The target was indole-3-glycerol-phosphate synthase from Campylobacter.

Target sequence: MKILGDELIKFEPLYLCKSEDEISSSRQNLFKFDRNFIKRALEVGASFSVFVTNANEAIIANAAGAKFIIADIDIAKDLAKIAESYLFDALIAVLIKDESELAQLAKFNIDAAILPNAIKE

Starting antibody Fv, with each chain numbered sequentially: VH: QVQLVQSGAEVKKPGSSVKVSCKASGGDFSFSIISWVRQAPGQGLEYLGEVIIFFDEVNYNKKFKGRVTITADKSTSTAYMELSSLRSEDTAVYYCARRPLINSSLDTSEEYWGQGTMVTVSS VL: DVVMTQSPLSLPVTLGQPASISCRSSQSLVDDIGFTQLNWFQQRPGQSPRRLIYKASRRASGVPDRFSGSGSGTDFTLKISRVEAEDVGVYYCMQDLQIPHTFGQGTKLEIK

A model of the two together, with the target as the first chain:
Amino acid sequence: MKILGDELIKFEPLYLCKSEDEISSSRQNLFKFDRNFIKRALEVGASFSVFVTNANEAIIANAAGAKFIIADIDIAKDLAKIAESYLFDALIAVLIKDESELAQLAKFNIDAAILPNAIKE
Amino acid sequence: QVQLVQSGAEVKKPGSSVKVSCKASGGDFSFSIISWVRQAPGQGLEYLGEVIIFFDEVNYNKKFKGRVTITADKSTSTAYMELSSLRSEDTAVYYCARRPLINSSLDTSEEYWGQGTMVTVSS
Amino acid sequence: DVVMTQSPLSLPVTLGQPASISCRSSQSLVDDIGFTQLNWFQQRPGQSPRRLIYKASRRASGVPDRFSGSGSGTDFTLKISRVEAEDVGVYYCMQDLQIPHTFGQGTKLEIK
């Protein structure tokens, strides 16, 4: 399991983009699933991660080359099964409050845990 | 622990506006959804809308047709609900509630409610 | 808007006895990934509402085991296995599948 935002573990920050203009090829871009944001990231050759609310969005995001696919824990449990079955390159991730949640995420084969410290604006 | 403290009770005249504040302490305000719900005296609960702070998104109940404005200020960890063109039927207790943007496996306990703000609309 | 209908609206119960509250939605509350977006809230006299149940059957943190939720689609039930004095209040079902979120009318639980 990857862990983003822990002081003991080197990580690349995720930079929140609220508009297409903020997408930059020099950093890991983070945004809510949006076809236009994904298209913009691909046009400029930028790495990106997405929040998703359903399996269709996750499947599209993975096919488009997202690095992290971030979801609510209930959705992420199902996405982890889909990602294993279809061999996703993208990592299924969940935001966590603190390290006490790690063991339960590992139980569901979640690929990454993201602490709030990993997300920059 | 997260706490939500709302502004005090208000008495308003019909046609005026009211702005209720909801100050959050503890937790991460940016990863919060702040909902607004009202309750007229002796009546049930009615959803007004919510702000999804991380995305700067607001969802409104269309029943109010733009009379409700919901905002948030990250620098003060405070959400606001403004109701304009007040009518006597807007007399109610107004609640704010906070829930996390994304639930983790351990933490539905992060839902908190403000104490409520009584708004009375009378001539 | 999704209409939520509760039954009964008034529920007098003897201490230690079970209680059951029904809620019906005007349309299915199952989302496109299979979760049922139905919640139960408790409002004790003079207090703010408190979520008891989410996703039809999951207890919120700190909610006693005597509370349980069940149902699917359009028909839902909140059960209290043994009513205690602190359970007095009004109970609301609420859907959060669609905006606006909508509540049932409430069921007032009283000790007789």
């Amino acid at each position: 399991m990857k862990i983003l935002g822990d002081e003991l573990i080197k990580f690349e920050p995720l930079y929140l983009c609220k508009s297409e203009d903020e997408i930059s090829s020099s950093r890991q871009n983070l945004f809510k699933f949006d076809r236009n944001f994904i298209k913009r990231a691909l046009e400029v050759g930028a790495s990106f991660s997405v929040f998703v609310t359903n399996a269709n969005e996750a499947i599209i995001a993975n096919a488009a080359g997202a690095k992290f696919i971030i979801a609510d824990i209930d959705i992420a449990k199902d996405l982890a099964k889909i990602a294993e079955s279809y061999l996703f390159d993208a990592l299924i991730a969940v935001l966590i409050k603190d390290e006490s949640e790690l063991a339960q995420l590992a139980k569901f084969n979640i690929d990454a845990a993201i602490l709030p410290n990993a997300i920059k604006e | 622990q997260v706490q939500l403290v709302q502004s005090g009770a208000e008495v308003k005249k019909p046609g005026s506006s009211v702005k209720v504040s909801c100050k959050a302490s503890g937790g991460d305000f940016s990863f919060s959804i702040i909902s607004w719900v009202r309750q007229a005296p002796g009546q049930g609960l009615e959803y007004l809308g919510e702000v999804i702070i991380f995305f700067d998104e607001v969802n409104y109940n269309k029943k109010f047709k733009g009379r409700v404005t919901i905002t948030a200020d990250k620098s003060t960890s405070t959400a606001y609900m403004e109701l304009s063109s007040l009518r006597s039927e807007d007399t109610a207790v107004y609640y704010c509630a906070r829930r996390p943007l994304i639930n983790s496996s351990l933490d539905t306990s992060e839902e908190y409610w403000g104490q409520g703000t009584m708004v009375t609309v009378s001539s | 808007d999704v209409v939520m209908t509760q039954s009964p609206l008034s529920l007098p119960v003897t201490l230690g006895q079970p209680a059951s509250i029904s809620c019906r939605s005007s349309q299915s509350l199952v989302d496109d990934i299979g979760f049922t977006q139905l919640n139960w809230f408790q409002q004790r006299p003079g207090q703010s509402p408190r979520r008891l149940i989410y996703k039809a059957s999951r207890r919120a943190s700190g909610v006693p085991d005597r509370f349980s939720g069940s149902g699917s689609g359009t028909d839902f039930t909140l059960k209290i296995s043994r009513v205690e004095a602190e359970d007095v209040g009004v109970y609301y079902c609420m859907q959060d599948l669609q905006i606006p979120h909508t509540f049932g009318q409430g069921t007032k639980l009283e000790i007789k």

All structures and binding outcomes here were predicted from modeled complexes, not measured.

## Variant 1: heavy Ile102 and Ser105

With heavy Ile102→Arg and Ser105→Lys, the binder was predicted to bind far more weakly than the starting design, which remained the parent sequence. In CDR-H3, Ile102 had rested against target Phe51, Asp72 and Leu95, while Ser105 had only grazed the target. The variant could not be placed reliably. A charge probably suited the largely hydrophobic site at 102 poorly, although the replacements were not separated.

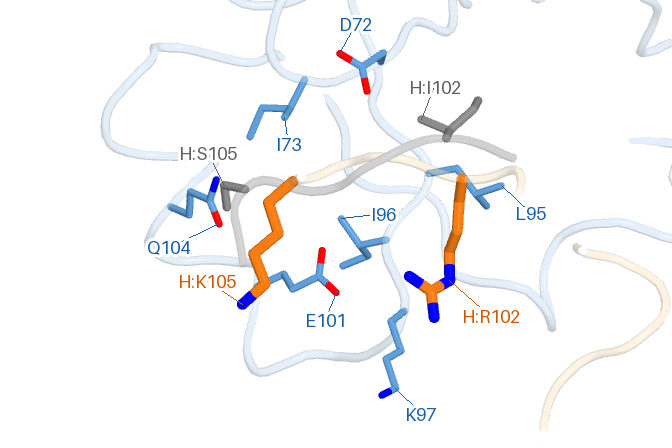
Heavy Ile102→Arg and Ser105→Lys near target Asp72, Leu95 and Glu101, with old side chains gray, new ones orange and target residues blue. In every panel, a dashed line is a polar contact in that particular model; a bond that most other predictions lack is treated as absent in the text.

## Variant 2: heavy Asn103

Heavy Asn103→Thr was likely detrimental to binding relative to the parent sequence. Asn103 had used its backbone to hydrogen-bond with target Asp72 and the backbone of Ile73. No dependable pose emerged, but a side chain influences the shape of its own backbone, so losing asparagine may have disturbed this pairing.

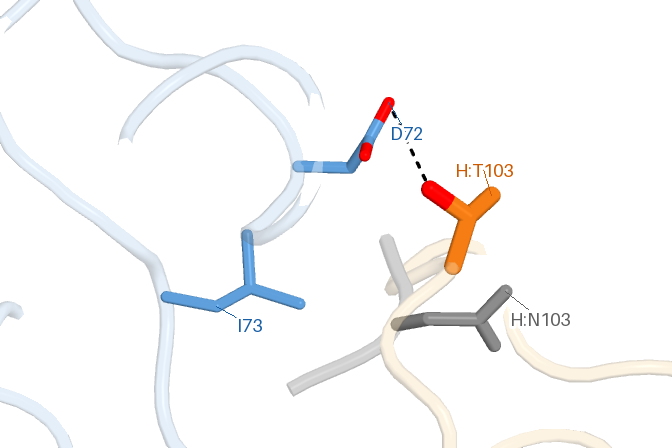
Heavy Asn103→Thr beside target Asp72 and Ile73.

## Variant 3: heavy Phe55 and Ser105

Modeling suggested that heavy Phe55→Glu with Ser105→Gln cost the binder a great deal of affinity. Phe55, in CDR-H2, had lain against target Lys32 and Phe51, whereas Ser105 had little contact to lose. Exchanging the ring for a carboxylate was a plausible cause, though the paired replacements and an uncertain pose left that open.

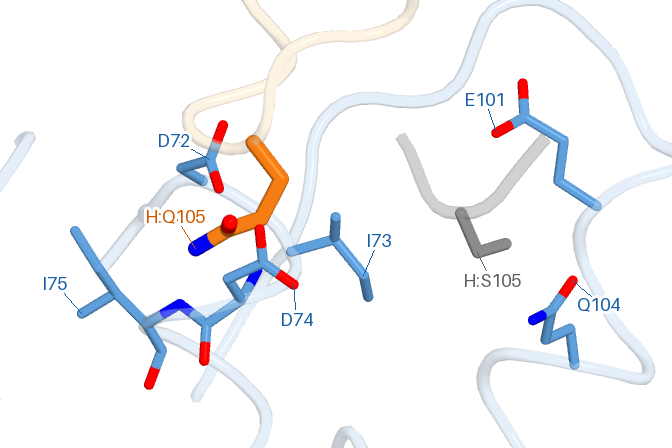
Heavy Ser105→Gln, overlaid on the parent pose, near target Ile73, Glu101 and Gln104.

## Variant 4: heavy Glu57 and light Ile33

The variant combining heavy Glu57→Tyr and light Ile33→Gln was expected to bind less avidly than the parent sequence. Heavy Glu57 had formed a salt bridge with target Lys32, and light Ile33 had touched target Asn54 and Ile75. Tyrosine lacks the charge for that bridge, but either replacement could have been responsible, and the new contacts were unresolved.

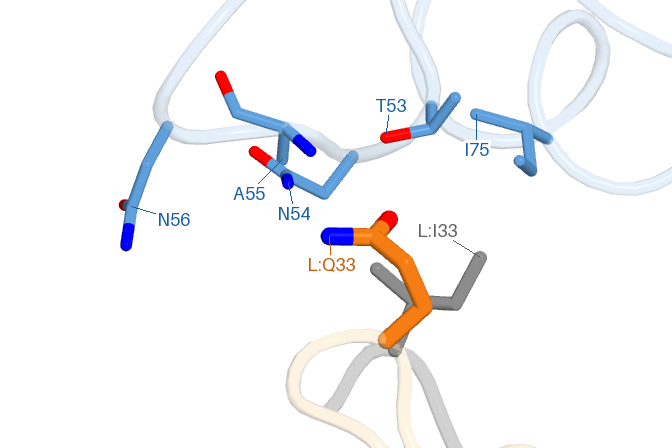
Light Ile33→Gln near target Thr53, Asn54 and Ile75.

## Variant 5: heavy Phe55

For heavy Phe55→Leu, the prediction was weaker binding. Leucine kept the position hydrophobic, yet the model found no convincing placement. The surface formed by target Lys32 and Phe51 may have needed the broad, flat face of an aromatic ring.

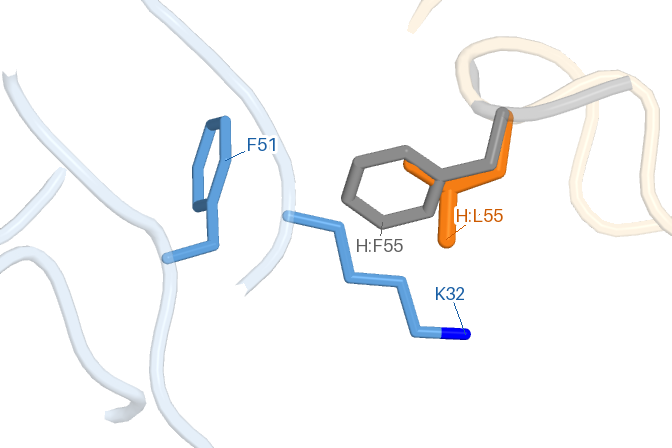
Heavy Phe55→Leu, overlaid on the parent pose, beside target Lys32 and Phe51.

## Variant 6: heavy Asn103

Heavy Asn103→Lys gave a binder computed to bind more weakly than the parent sequence. A positive charge might have seemed a match for target Asp72, but the original hydrogen bonds had come from the binder's backbone. With no trustworthy pose, the simplest inference was that asparagine supported this loop shape better than either lysine or threonine.

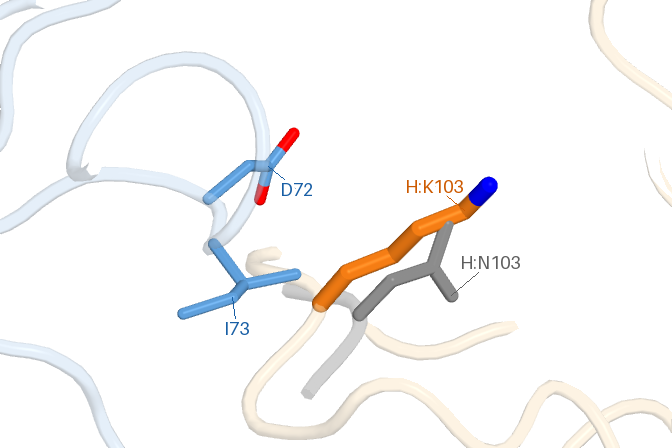
Heavy Asn103→Lys beside target Asp72 and Ile73.

## Variant 7: heavy Glu57

Heavy Glu57→Trp was predicted to harm binding. Its geometry remained uncertain, but tryptophan could not have kept the salt bridge to target Lys32. As with tyrosine in variant 4, lost charge or added bulk may have been costly.

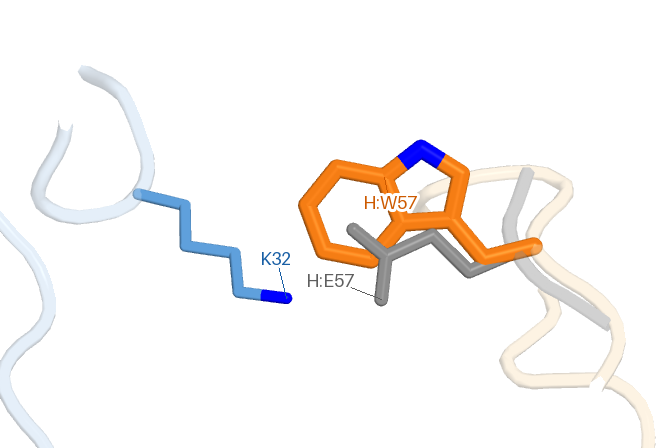
Heavy Glu57→Trp, overlaid on the parent pose, beside target Lys32.

## Variant 8: heavy Ser104

Upon heavy Ser104→Arg, the binder lost modeled affinity. Ser104 had hydrogen-bonded to target Glu101. Arginine can pair with glutamate, but no reliable complex was obtained, and the long side chain perhaps did not fit where serine had.

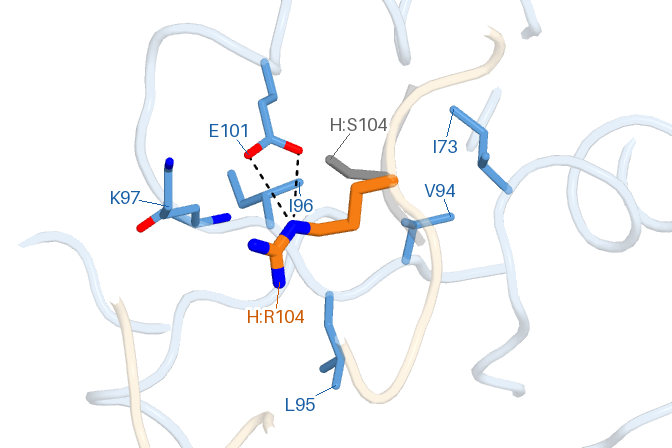
Heavy Ser104→Arg near target Ile96, Lys97 and Glu101.

## Variant 9: heavy Ser105

The heavy Ser105→Leu variant was expected to bind about as well as the parent sequence. Where serine had merely brushed the surface, leucine settled against target Ile73, Gln104, Leu105 and Phe108, and its backbone hydrogen-bonded to Glu101. Elsewhere, heavy Asp56 lost its salt bridge to target Lys18, possibly offsetting the gain. The starting design was still the parent sequence.

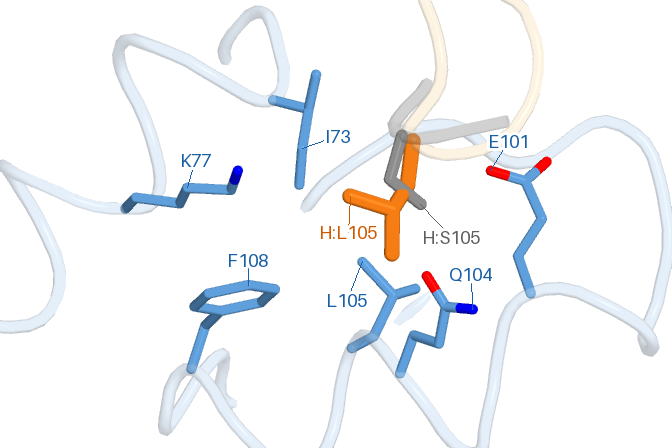
Heavy Ser105→Leu among target Ile73, Gln104, Leu105 and Phe108.

## Variant 10: light Ile33

With light Ile33→Asn, predicted binding was far better, and this variant became the parent sequence. In CDR-L1, asparagine preserved the packing against target Asn54 and Ile75 and added a hydrogen bond to the backbone of Thr53. Heavy Leu106 also gained contact with target Asp74 and a backbone hydrogen bond to Gln104, while heavy Ile102 lost contact with target Asp72.

A short amide probably suited this site because it could satisfy a polar backbone group while occupying similar space. The longer glutamine of variant 4 had not been evaluated alone, so the amides could not be compared directly.

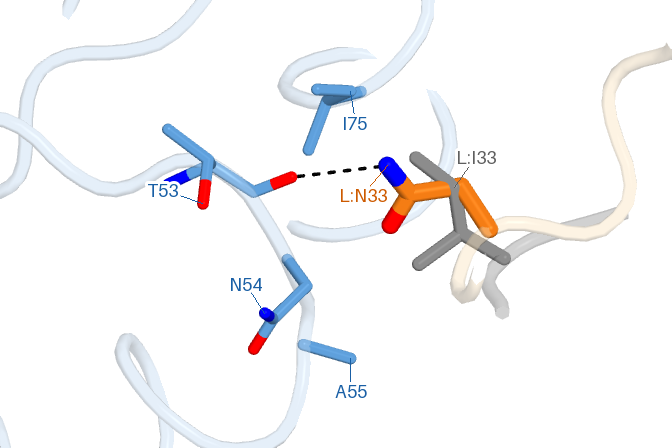
Light Ile33→Asn beside target Thr53, Asn54 and Ile75.

## Variant 11: heavy Ile102

The binder carrying heavy Ile102→Val was computed to bind about as strongly as the new parent sequence, which was kept. Valine lost contact with target Ala71 but stayed against Phe51 and Leu95, and heavy Asn103 gained packing against target Asp72. A slightly smaller hydrophobic side chain apparently sufficed.

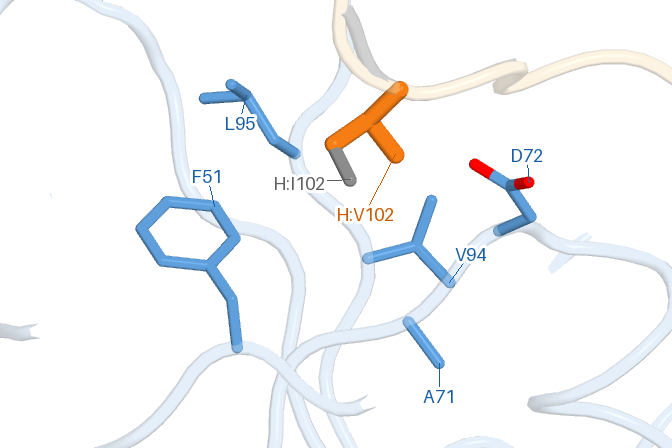
Heavy Ile102→Val near target Phe51, Ala71 and Leu95.

## Variant 12: heavy Phe54

Heavy Phe54→Tyr was likely unfavorable for binding relative to the parent sequence. Both rings lay against target Leu16, Phe51 and Ile119, so the local contacts did not explain the difference. The added hydroxyl may have been poorly accommodated in this nonpolar patch. Farther away, heavy Leu106 lost its backbone hydrogen bond to target Gln104.

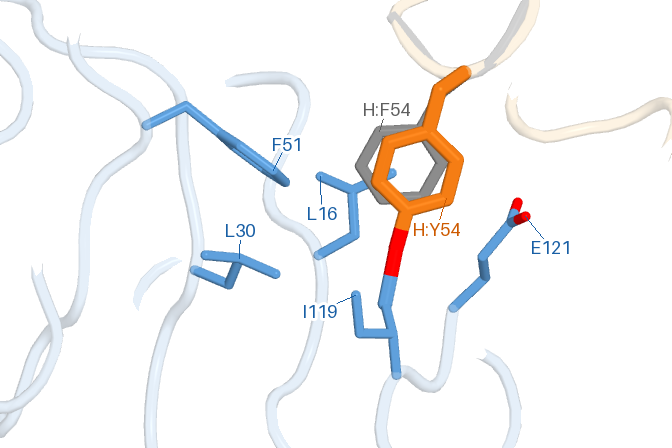
Heavy Phe54→Tyr among target Leu16, Phe51 and Ile119.

## Variant 13: heavy Leu106

Modeling indicated that the binder roughly retained its affinity after heavy Leu106→Val, and the parent sequence stood. Valine gave up packing against target Asp74 and Gln104 but kept Ile73, Phe108 and the backbone hydrogen bond to Gln104. The lost packing therefore seemed to contribute little.

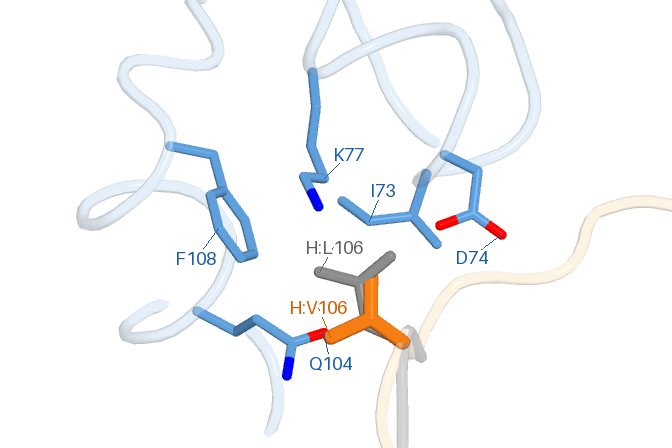
Heavy Leu106→Val near target Ile73, Gln104 and Phe108.

## Variant 14: heavy Phe54 and Leu106

The variant with heavy Phe54→Leu and Leu106→Pro was expected to bind more avidly, and both replacements joined light Asn33 in the parent sequence. Heavy Leu54 still met target Leu16, Phe51 and Ile119. Heavy Pro106 held on to target Ile73 and Phe108 but lost the contacts with Asp74 and Gln104, including the hydrogen bond.

Heavy Ser105 now hydrogen-bonded to target Gln104 instead. Heavy Phe31 and Ile102 reached target Leu115 and Asp72, respectively, while heavy Ser104 parted from target Ile96. Proline may have steadied CDR-H3 by restricting its backbone, or leucine may have fitted its patch better, but neither could be credited alone.

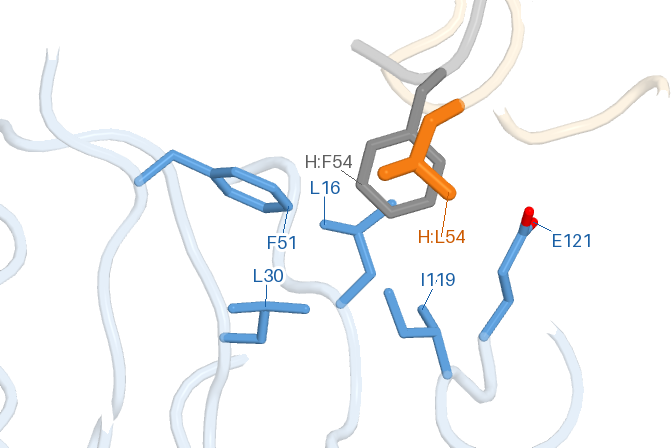
Heavy Phe54→Leu among target Leu16, Phe51 and Ile119.

## Variant 15: light Phe35

For light Phe35→Asn, the model pointed to weaker binding than the parent sequence. The ring had leaned on target Asp74, whereas asparagine made no lasting target contact. The smaller side chain probably could not fill the same space.

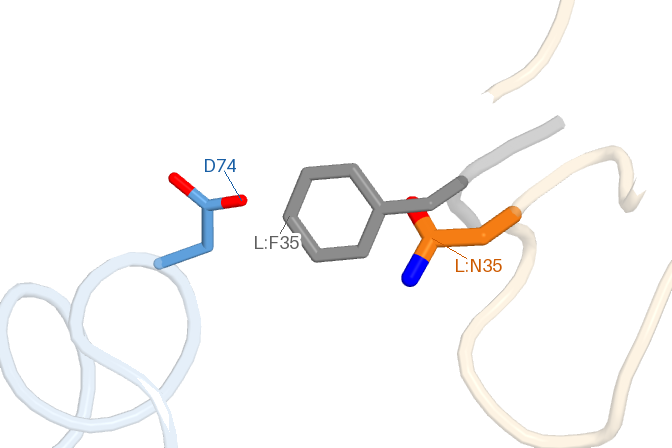
Light Phe35→Asn near target Asp74.

## Variant 16: light Phe35

Light Phe35→Lys produced a binder predicted to bind more weakly than the parent sequence. Despite its complementary charge, lysine did not consistently engage target Asp74. Light Lys55 and Arg58 already formed salt bridges with that aspartate, so the ring's packing was perhaps worth more than another positive charge.

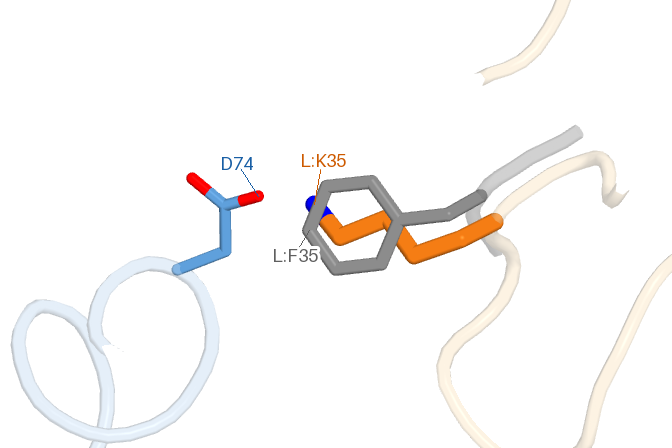
Light Phe35→Lys near target Asp74.

## Variant 17: heavy Ser30

Heavy Ser30→Arg was predicted to benefit binding and was carried forward. Serine, in CDR-H1, had made no persistent target contact. Arginine formed a salt bridge with target Glu121 and hydrogen-bonded to the backbones of Pro116 and Ile119.

Heavy Ser104 regained target Ile96, while heavy Phe31, Leu54 and Ile102 lost contact with target Leu115, Ile119 and Asp72, respectively. Arginine's reach and its charged, hydrogen-donating tip apparently suited the target's C-terminal end well enough to outweigh those losses.

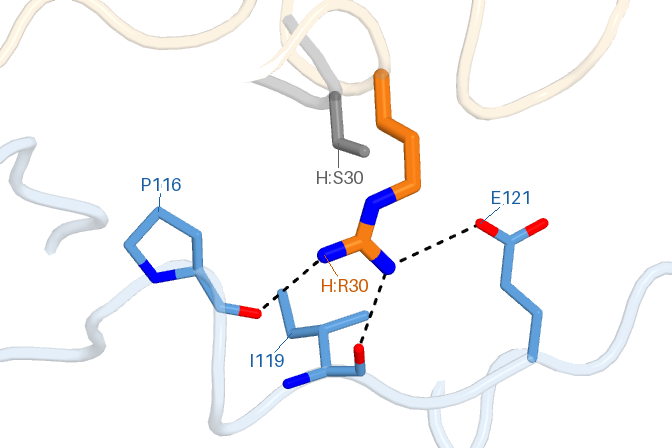
Heavy Ser30→Arg beside target Pro116, Ile119 and Glu121.

## The resulting design and what the predictions favored

Variant 17 was the best overall and was predicted to bind far better than the start, with a confidently modeled interface. It carried light Ile33→Asn and heavy Ser30→Arg, Phe54→Leu and Leu106→Pro.

Final sequence: VH: QVQLVQSGAEVKKPGSSVKVSCKASGGDFRFSIISWVRQAPGQGLEYLGEVIILFDEVNYNKKFKGRVTITADKSTSTAYMELSSLRSEDTAVYYCARRPLINSSPDTSEEYWGQGTMVTVSS VL: DVVMTQSPLSLPVTLGQPASISCRSSQSLVDDNGFTQLNWFQQRPGQSPRRLIYKASRRASGVPDRFSGSGSGTDFTLKISRVEAEDVGVYYCMQDLQIPHTFGQGTKLEIK

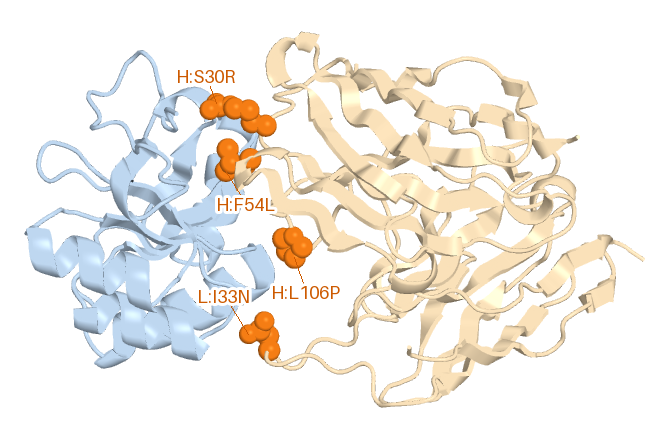
The whole final complex, with the target pale blue, the binder pale orange and side chains that differ from the start as orange spheres.

The predictions favored nonpolar side chains at heavy 31, 54, 55 and 102, covering target Leu16, Phe51, Leu95 and Ile119. Heavy 55 did best as phenylalanine, heavy 54 accepted phenylalanine or leucine, and heavy 102 accepted isoleucine or valine. Against target Ile73 and Phe108, heavy 106 could be leucine, valine or proline, the last evaluated only alongside heavy Leu54. Heavy 105 tolerated serine or leucine.

Around this core, the models favored polar residues matched to particular partners: light Asn33 for the target Thr53 backbone, heavy Arg30 for target Glu121 and the nearby backbone, heavy Glu57 for target Lys32, and heavy Ser104 for target Glu101. They also favored keeping heavy Asn103 at the backbone pairing and light Phe35 against target Asp74.

The predictions argued against tyrosine at heavy 54, large aromatics at heavy 57, and removing the ring at heavy 55 or light 35. They also discouraged adding a positive charge simply because a target acid lay nearby. Such replacements lowered predicted binding at heavy 103, heavy 104 and light 35, which already engaged the target, and helped only at heavy 30, which had no stable contact to give up.